Reading the interface of a minibinder against a Bacteroides DUF4248 protein

The surface this binder covers is a mostly helical patch on a DUF4248 domain-containing protein from Bacteroides, where hydrophobic side chains lie among charged ones. The 64-residue binder starts with its first and third helices against that patch. Every structure and outcome here is computed, with no lab measurement behind it.

Target: MKQTDYEWMLFGCHPVSDVAMAYCSCEHATSSTRAFRKLVKLYPRLYEALCRYGYTERTTTLVPLQIAAIIREWGMPGEAFLEGQKRFKEEKY

Starting binder: SNARRRRRELLLANLNIGLDAMDEAHGDDTKEELLEIGKRIAKERGLSDDEIRMFLAFFAAQIQ

Predicted structure:
């Protein structure tokens, strides 16, 4: 069953695999996690923020501000990616 | 409920303030300097003194 309510991401720490499954939707958590780790590196602002909050390739649990950085960059999973983009556009000139 | 909505709004505010503080900070800023940046932004966003104290505890737990 696909989850369509991702508000749980706003509360507490969560496994990278759970967050990866939310965004990448691969059939297996390990495939989603691998895809997620590759994907964050393509977004320099996001990757820098994750790393400043302690993210490494060995990270298995994401802290709230890491998750917030993801949501800011990509929006809530299953919702419009544009919600996060809109906030960035309002900050740009 | 209104209380649940207010708590969610404060949680989101804490997250946004923390992210904005990190964006404003220099790479060599200390934890104390980051906390001061976050405190200033929280005040600018209208958080009460109690809400600022809660934000700072939250923010301090996240940064090294």
């Amino acid at each position: 069953m696909k989850q369509t309510d991702y508000e749980w991401m706003l509360f507490g720490c969560h496994p990278v695999s759970d967050v990866a499954m939310a965004y990448c939707s691969c059939e297996h958590a390990t495939s989603s996690t691998r895809a997620f780790r590759k994907l964050v590196k393509l977004y320099p602002r996001l990757y820098e923020a994750l790393c400043r909050y302690g993210y490494t390739e060995r990270t298995t649990t994401l802290v709230p501000l890491q998750i917030a950085a993801i949501i800011r960059e990509w929006g809530m999973p299953g919702e419009a990616f544009l919600e996060g983009q809109k906030r960035f556009k309002e900050e740009k000139y | 409920s209104n209380a649940r909505r207010r708590r969610r709004e404060l949680l989101l505010a804490n997250l946004n303030i923390g992210l904005d503080a990190m964006d404003e900070a220099h790479g060599d800023d200390t934890k104390e300097e980051l906390l001061e940046i976050g405190k200033r932004i929280a005040k600018e966003r209208g958080l009460s003194d109690d809400e600022i104290r809660m934000f700072l505890a939250f923010f301090a737990a996240q940064i090294q």

Each design makes substitutions in the binder and is compared with the working design, the best so far. Substitutions come in groups, so their individual effects are uncertain.

Q: Binder R8 forms a salt bridge with target E7, and binder I63 packs against target Y53. What do R8E and I63V do?

A: The design ranks worse and has no reliable pose. Glutamate may repel target E7, while the shorter valine may fall short of the tyrosine.

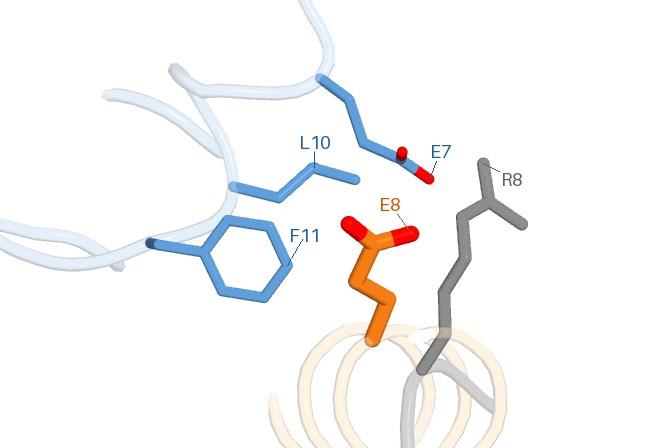
R8E on the earlier pose near target E7, L10 and F11, with the old side chain gray, the new one orange and the target blue. Here and below, any dashes link polar atoms that lie close in one sampled model; the text goes by what most predictions agree on, which may be fewer bonds.

Q: Binder L19 lies against target L65, A68, A69 and R72. Binder F59 touches target L65, and binder Q62 touches target P64 and hydrogen-bonds to the L65 backbone. What about L19F, F59I and Q62I?

A: Computed binding goes down, and the binder's placement becomes uncertain. Isoleucine cannot make glutamine's hydrogen bond, and phenylalanine may fit poorly over the alanines.

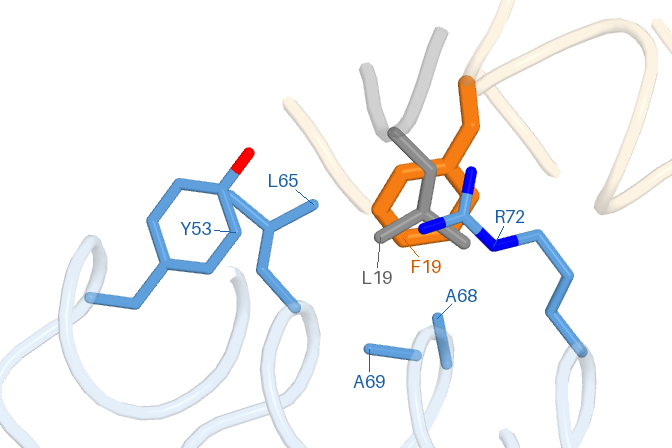
L19F beside target Y53, L65, A68, A69 and R72.

Q: Binder L34 and I37, in the second helix, make no consistent target contact. How do L34K and I37K fare?

A: The modelled interaction gets much stronger, and this becomes the working design. The pose shifts: binder R7 gains a salt bridge with target E7, while binder D20 loses its bridge to target R72. Neither lysine steadily touches the target, so the effect is presumably indirect, perhaps through helix packing or overall charge.

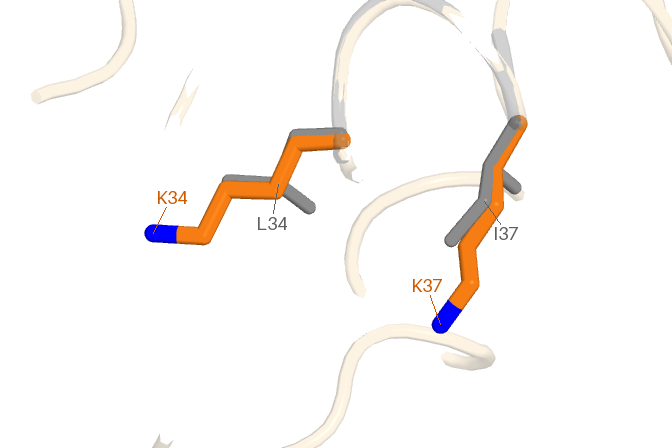
L34K and I37K, with the old binder laid onto the new pose and no target residue close enough to draw.

Q: Binder R8 now touches target E7 and pairs with target E79, while binder D23 pairs with target R52 and R72. What follows from R8L and D23E?

A: The design ranks far worse. Leucine still touches target E7 but loses the E79 bridge, and glutamate keeps only target R72. Binder N16 and D20 gain polar contacts with that arginine, which apparently do not make up for the losses.

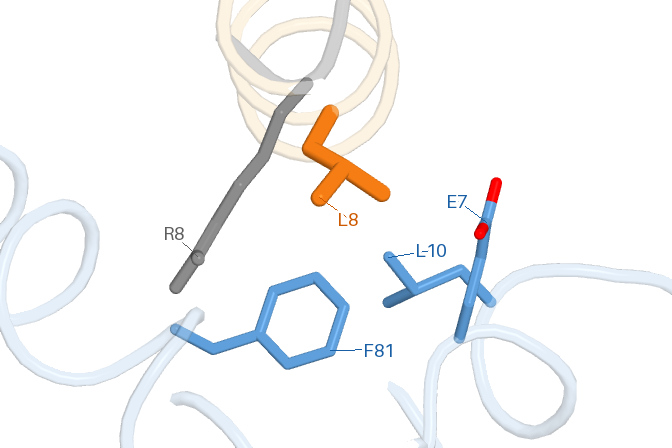
R8L near target E7, L10 and F81, with the old binder laid onto the new pose.

Q: Binder R8 contacts target E7 and E79, binder L19 sits against target Y53, A68, A69 and R72, and binder F58 meets target P64. What happens with R8Y, L19I and F58I?

A: They are predicted to weaken binding greatly, leaving no trustworthy pose. A positive charge disappears, and isoleucine, which branches next to the backbone, may fill neither hydrophobic site as well.

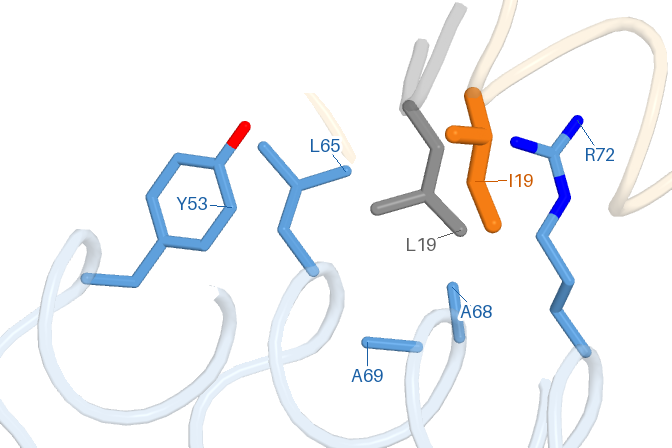
L19I with target Y53, L65, A68, A69 and R72.

Q: Binder L11 rests on target L10 and F11, binder L19 on the patch around target A68, and binder Q62 on target P64 and L65. What is the effect of L11K, L19F and Q62E?

A: Computed binding drops steeply, and no dependable pose emerges. Placing charges against hydrophobic surface is probably costly, and the phenylalanine may add crowding.

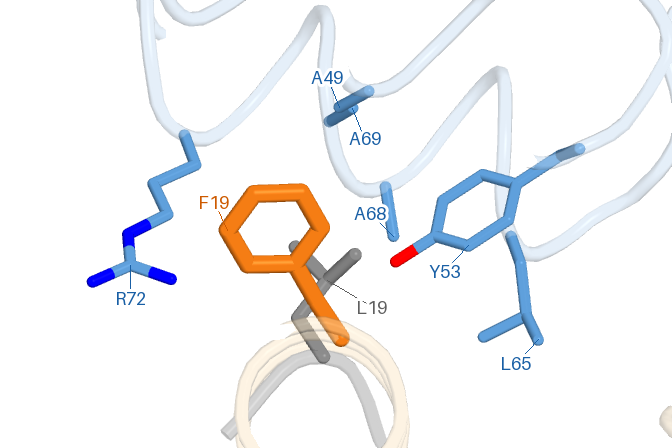
L19F among target Y53, L65, A68, A69 and R72.

Q: Binder G18 grazes target L65, binder M22 leans on target Y53, and binder Q62 meets target P64 and L65. Where do G18F, M22E and Q62A lead?

A: The design ranks far worse, with its placement unresolved. A ring may not fit where glycine sat, and glutamate and alanine probably give up useful packing.

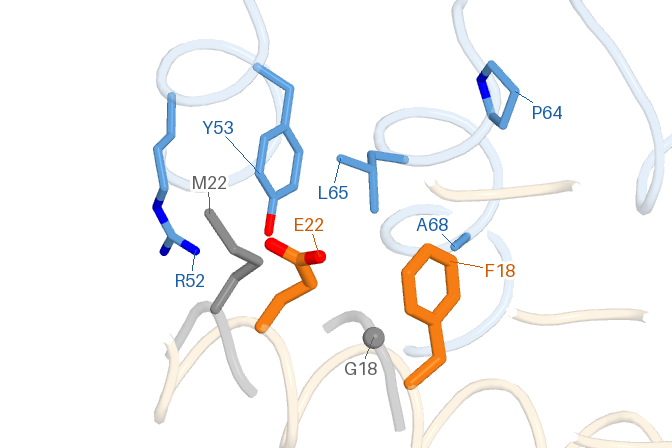
M22E and G18F near target R52, Y53, P64 and L65.

Q: Binder E9 has no stable target contact, and binder L15 touches target L10 and A68. What do E9A and L15I do?

A: The pair is predicted to be neutral and is not carried forward. In a shifted pose, isoleucine also reaches target I71, and binder M22 and I63 meet target L65. Binder L11, L12 and L19 lose target F11, L10 and A69, respectively, so gains and losses may cancel.

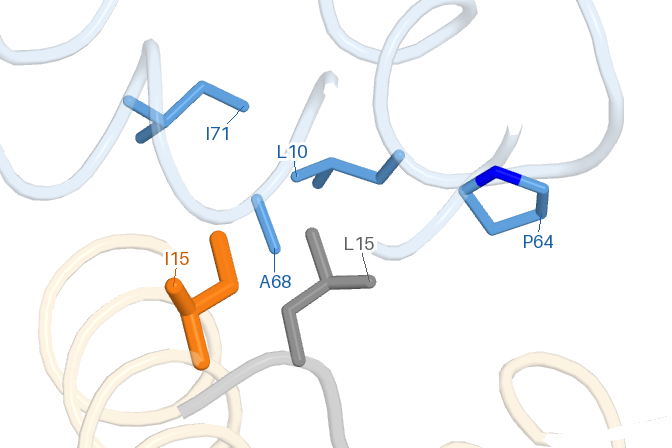
L15I beside target L10, P64, A68 and I71.

Q: Binder R7 pairs with target E7, binder L11 touches target L10 and F11, and binder L15 touches target L10 and A68. How do R7S, L11F and L15Y fare?

A: The modelled interaction gets much weaker, with no convincing pose. Serine cannot form the salt bridge, and the aromatic rings may be too bulky for the leucine sites.

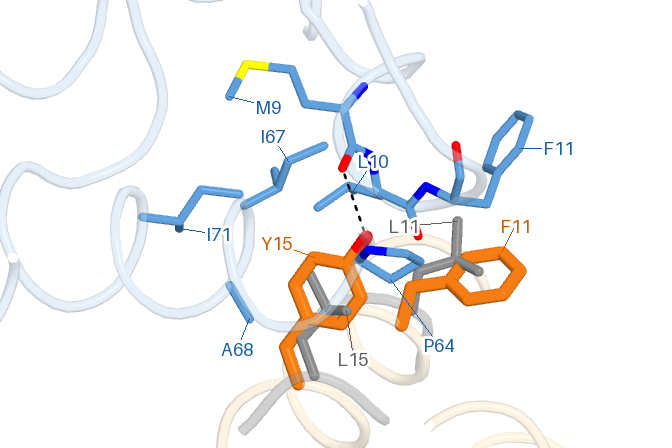
L15Y and L11F near target L10, F11, A68 and I71.

Q: Binder R7 pairs with target E7, binder L11 and L12 share target L10, and L11 also touches target F11. What about R7Y, L11M and L12I?

A: The combination is predicted to be strongly deleterious. Tyrosine makes no steady contact, methionine keeps only target F11, and isoleucine stays on target L10. Binder F59 picks up target L65, but the lost salt bridge and packing probably matter more.

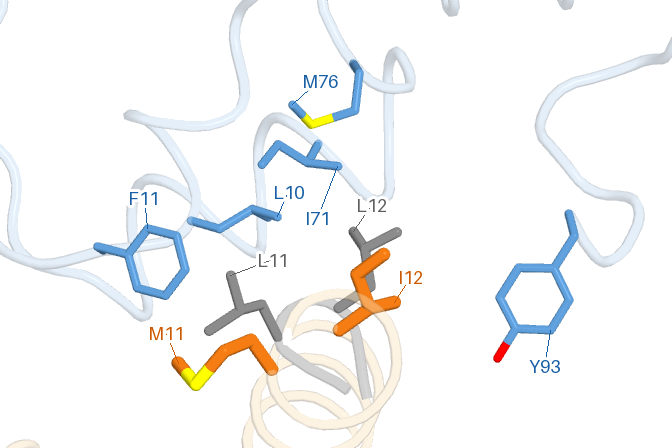
L11M and L12I with target L10, F11, I71 and M76.

Q: Binder L11 and L12 cover target L10, and binder L19 covers the area around target A68. What comes of L11D, L12I and L19H?

A: Computed binding falls sharply, and the pose is uncertain. Aspartate and histidine bring polar groups to hydrophobic sites, where shedding water is likely to be expensive.

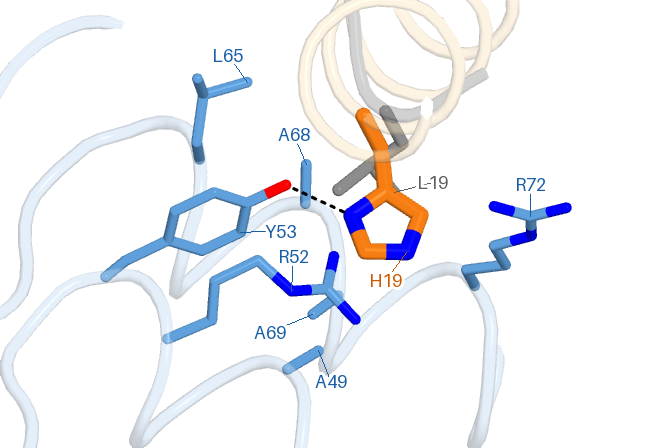
L19H near target Y53, L65, A68, A69 and R72.

Q: Binder R7 pairs with target E7, binder L12 touches target L10, and binder D20 has no lasting contact. What happens with R7Q, L12Y and D20E?

A: The design ranks worse. Tyrosine stays on target L10, while the glutamine and glutamate find no steady partner. As the pose shifts, binder D23 loses target R52, binder M22 meets it, and binder G18 hydrogen-bonds to target Y53. Binder R8 takes over the bridge to target E7, which may soften the loss of R7.

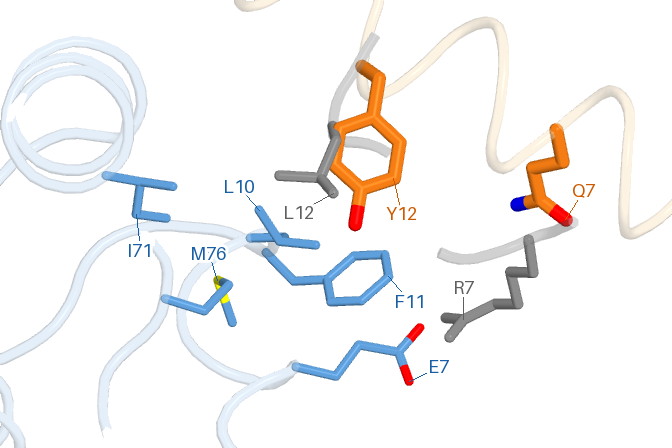
L12Y and R7Q near target E7, L10 and F11.

Q: Binder R7 pairs with target E7, and binder M22 rests on target Y53. What do R7A and M22A do?

A: They are predicted to weaken binding severely, and no reliable pose remains. Alanine probably reaches neither partner, loosening both ends of the first helix.

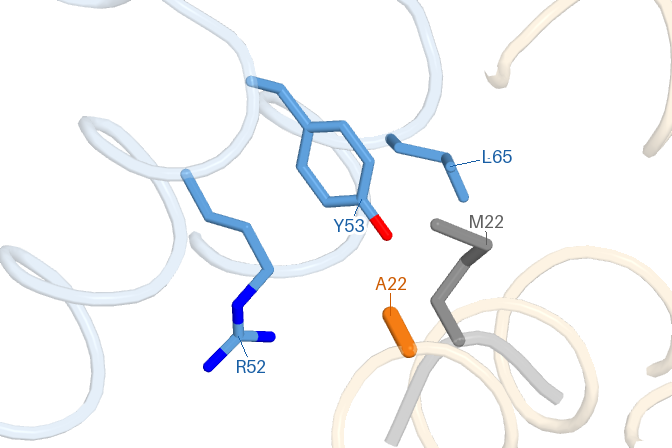
M22A beside target R52, Y53 and L65.

Q: Binder L15 and L19 flank target A68, also touching target L10 and R72, respectively. How do L15F and L19Y fare?

A: The modelled interaction gets far weaker, without a settled pose. The large rings plausibly hold the helix away from a surface that leucine fits closely.

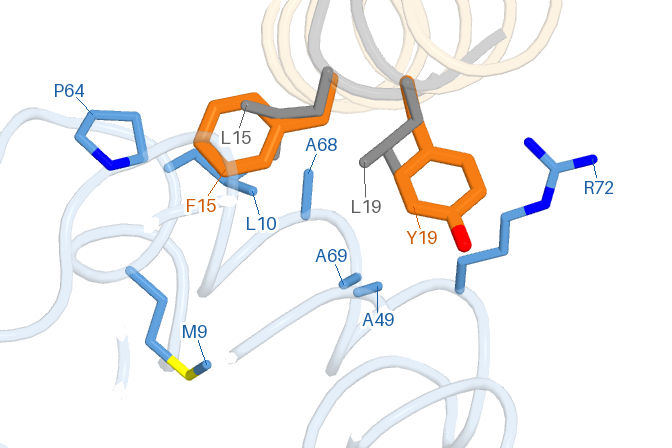
L15F and L19Y with target L10, A68, A69 and R72.

Q: Binder R5 has no regular target contact, binder L15 touches target L10 and A68, and binder D23 pairs with target R52 and R72. What follows from R5A, L15I and D23E?

A: Computed binding goes up, and all three enter the working design. In a shifted pose, isoleucine meets target A68, I71 and R72, and glutamate holds both salt bridges. Binder L11 trades target F11 for M76, binder N16 meets target R72, and binder M22 meets target L65, while binder L12 and L19 lose target L10 and A69. L15I and D23E each appeared earlier without a gain, so R5A or the combination may be responsible.

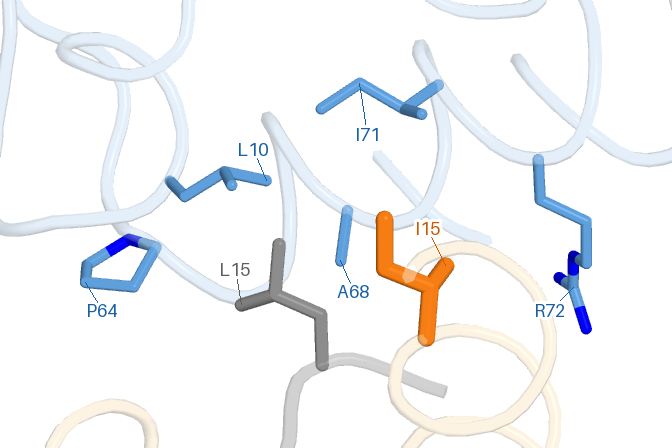
L15I among target L10, A68, I71 and R72.

Q: Binder R7 still pairs with target E7, and binder L19 now touches target A68 and R72. What about R7P and L19I?

A: The design ranks far worse and cannot be placed with confidence. Proline removes the charge and may distort the helix, while isoleucine may pack less well than leucine.

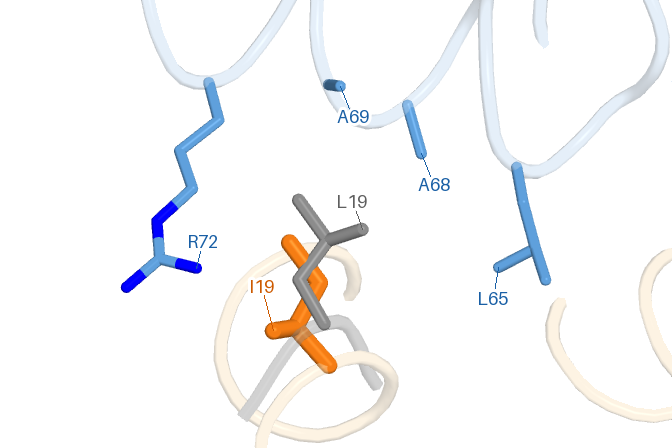
L19I beside target L65, A68, A69 and R72.

Q: Binder N16 touches target R72, while binder G27, in a loop, and K31, in the second helix, lack steady target contacts. What do N16P, G27P and K31T do?

A: They are predicted to strengthen binding and join the working design. No new residue steadily touches the target. Binder R4 gains salt bridges with target D5 and E7, binder L12 replaces L11 on target M76, and binder I15 loses target R72. The prolines may reshape or stiffen the backbone, though proline within a helix is usually risky.

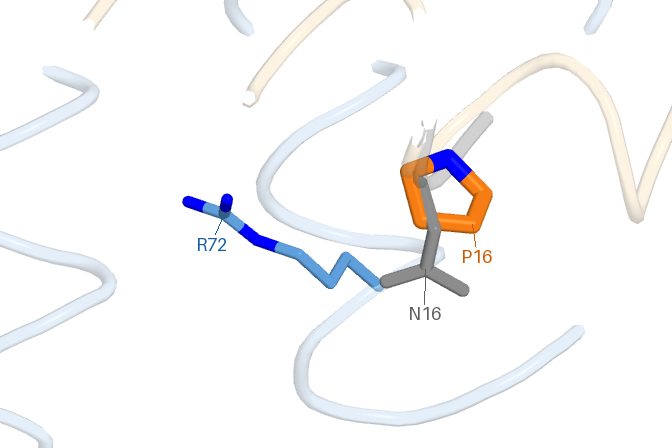
N16P near target R72.

Q: Binder R8 now only brushes target E7 and M76, and binder E9 and E32 have no steady contact. How do R8L, E9A and E32A fare?

A: Computed binding goes down a long way. Leucine packs against target E7, and the alanines find no partner. The contacts do not explain the drop, though charged residues may help support the binder's own fold.

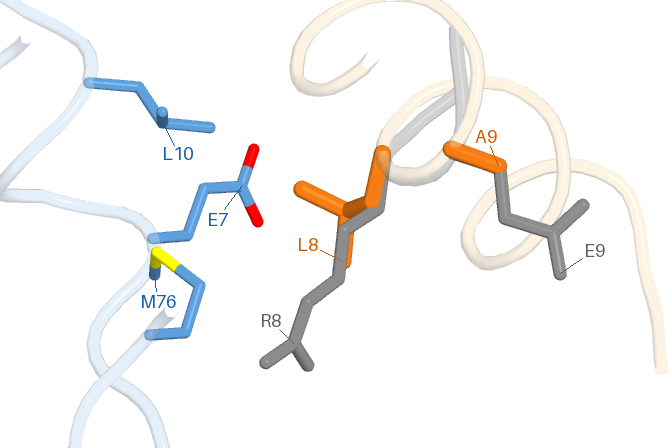
R8L and E9A near target E7, L10 and M76.

Q: Binder N2, E9 and A13 have no consistent target contact. What happens with N2S, E9A and A13R?

A: The modelled interaction gets much weaker. The new residues also lack steady contacts, but binder F58 loses target F11. That suggests an indirect disturbance, whose cause is unclear.

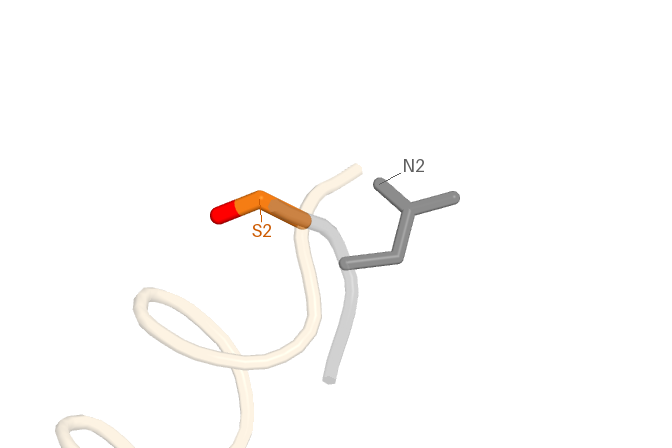
N2S, with no target residue close enough to draw.

The best design overall carries R5A, L15I, N16P, D23E, G27P, K31T, L34K and I37K. It ranks far better than the start, and its predicted interface is confident.

Final binder: SNARARRRELLLANIPIGLDAMEEAHPDDTTEEKLEKGKRIAKERGLSDDEIRMFLAFFAAQIQ

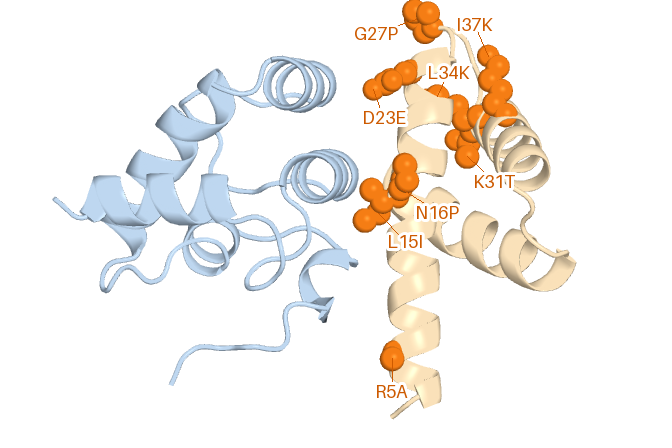
The final complex, with the target pale blue, the binder pale orange and side chains that differ from the start as orange spheres.

Against this target, the predictions favor a hydrophobic strip of medium-sized side chains. Binder L11 and L12 cover target L10 and M76, binder I15 covers target A68 and I71, binder L19 meets target A68 and R72, and binder M22 spans target Y53 and L65. From the third helix, F58 contacts target L10 and F11, Q62 contacts target P64, and I63 contacts target L65.

They also favor complementary charges at the ends: arginine at binder position 4 for target D5 and E7, and an acid at binder position 23 for target R72. Binder R7 and R8 seem worth keeping even without steady final contacts, since every design replacing either ranks worse.

The predictions disfavor aromatic rings at binder positions 15 and 19, charges at 11 and 22, and replacing L19 or Q62, although these lessons all come from grouped substitutions. Positions away from the interface deserve attention too, as the largest predicted gain comes from lysines that make no steady contact with the target.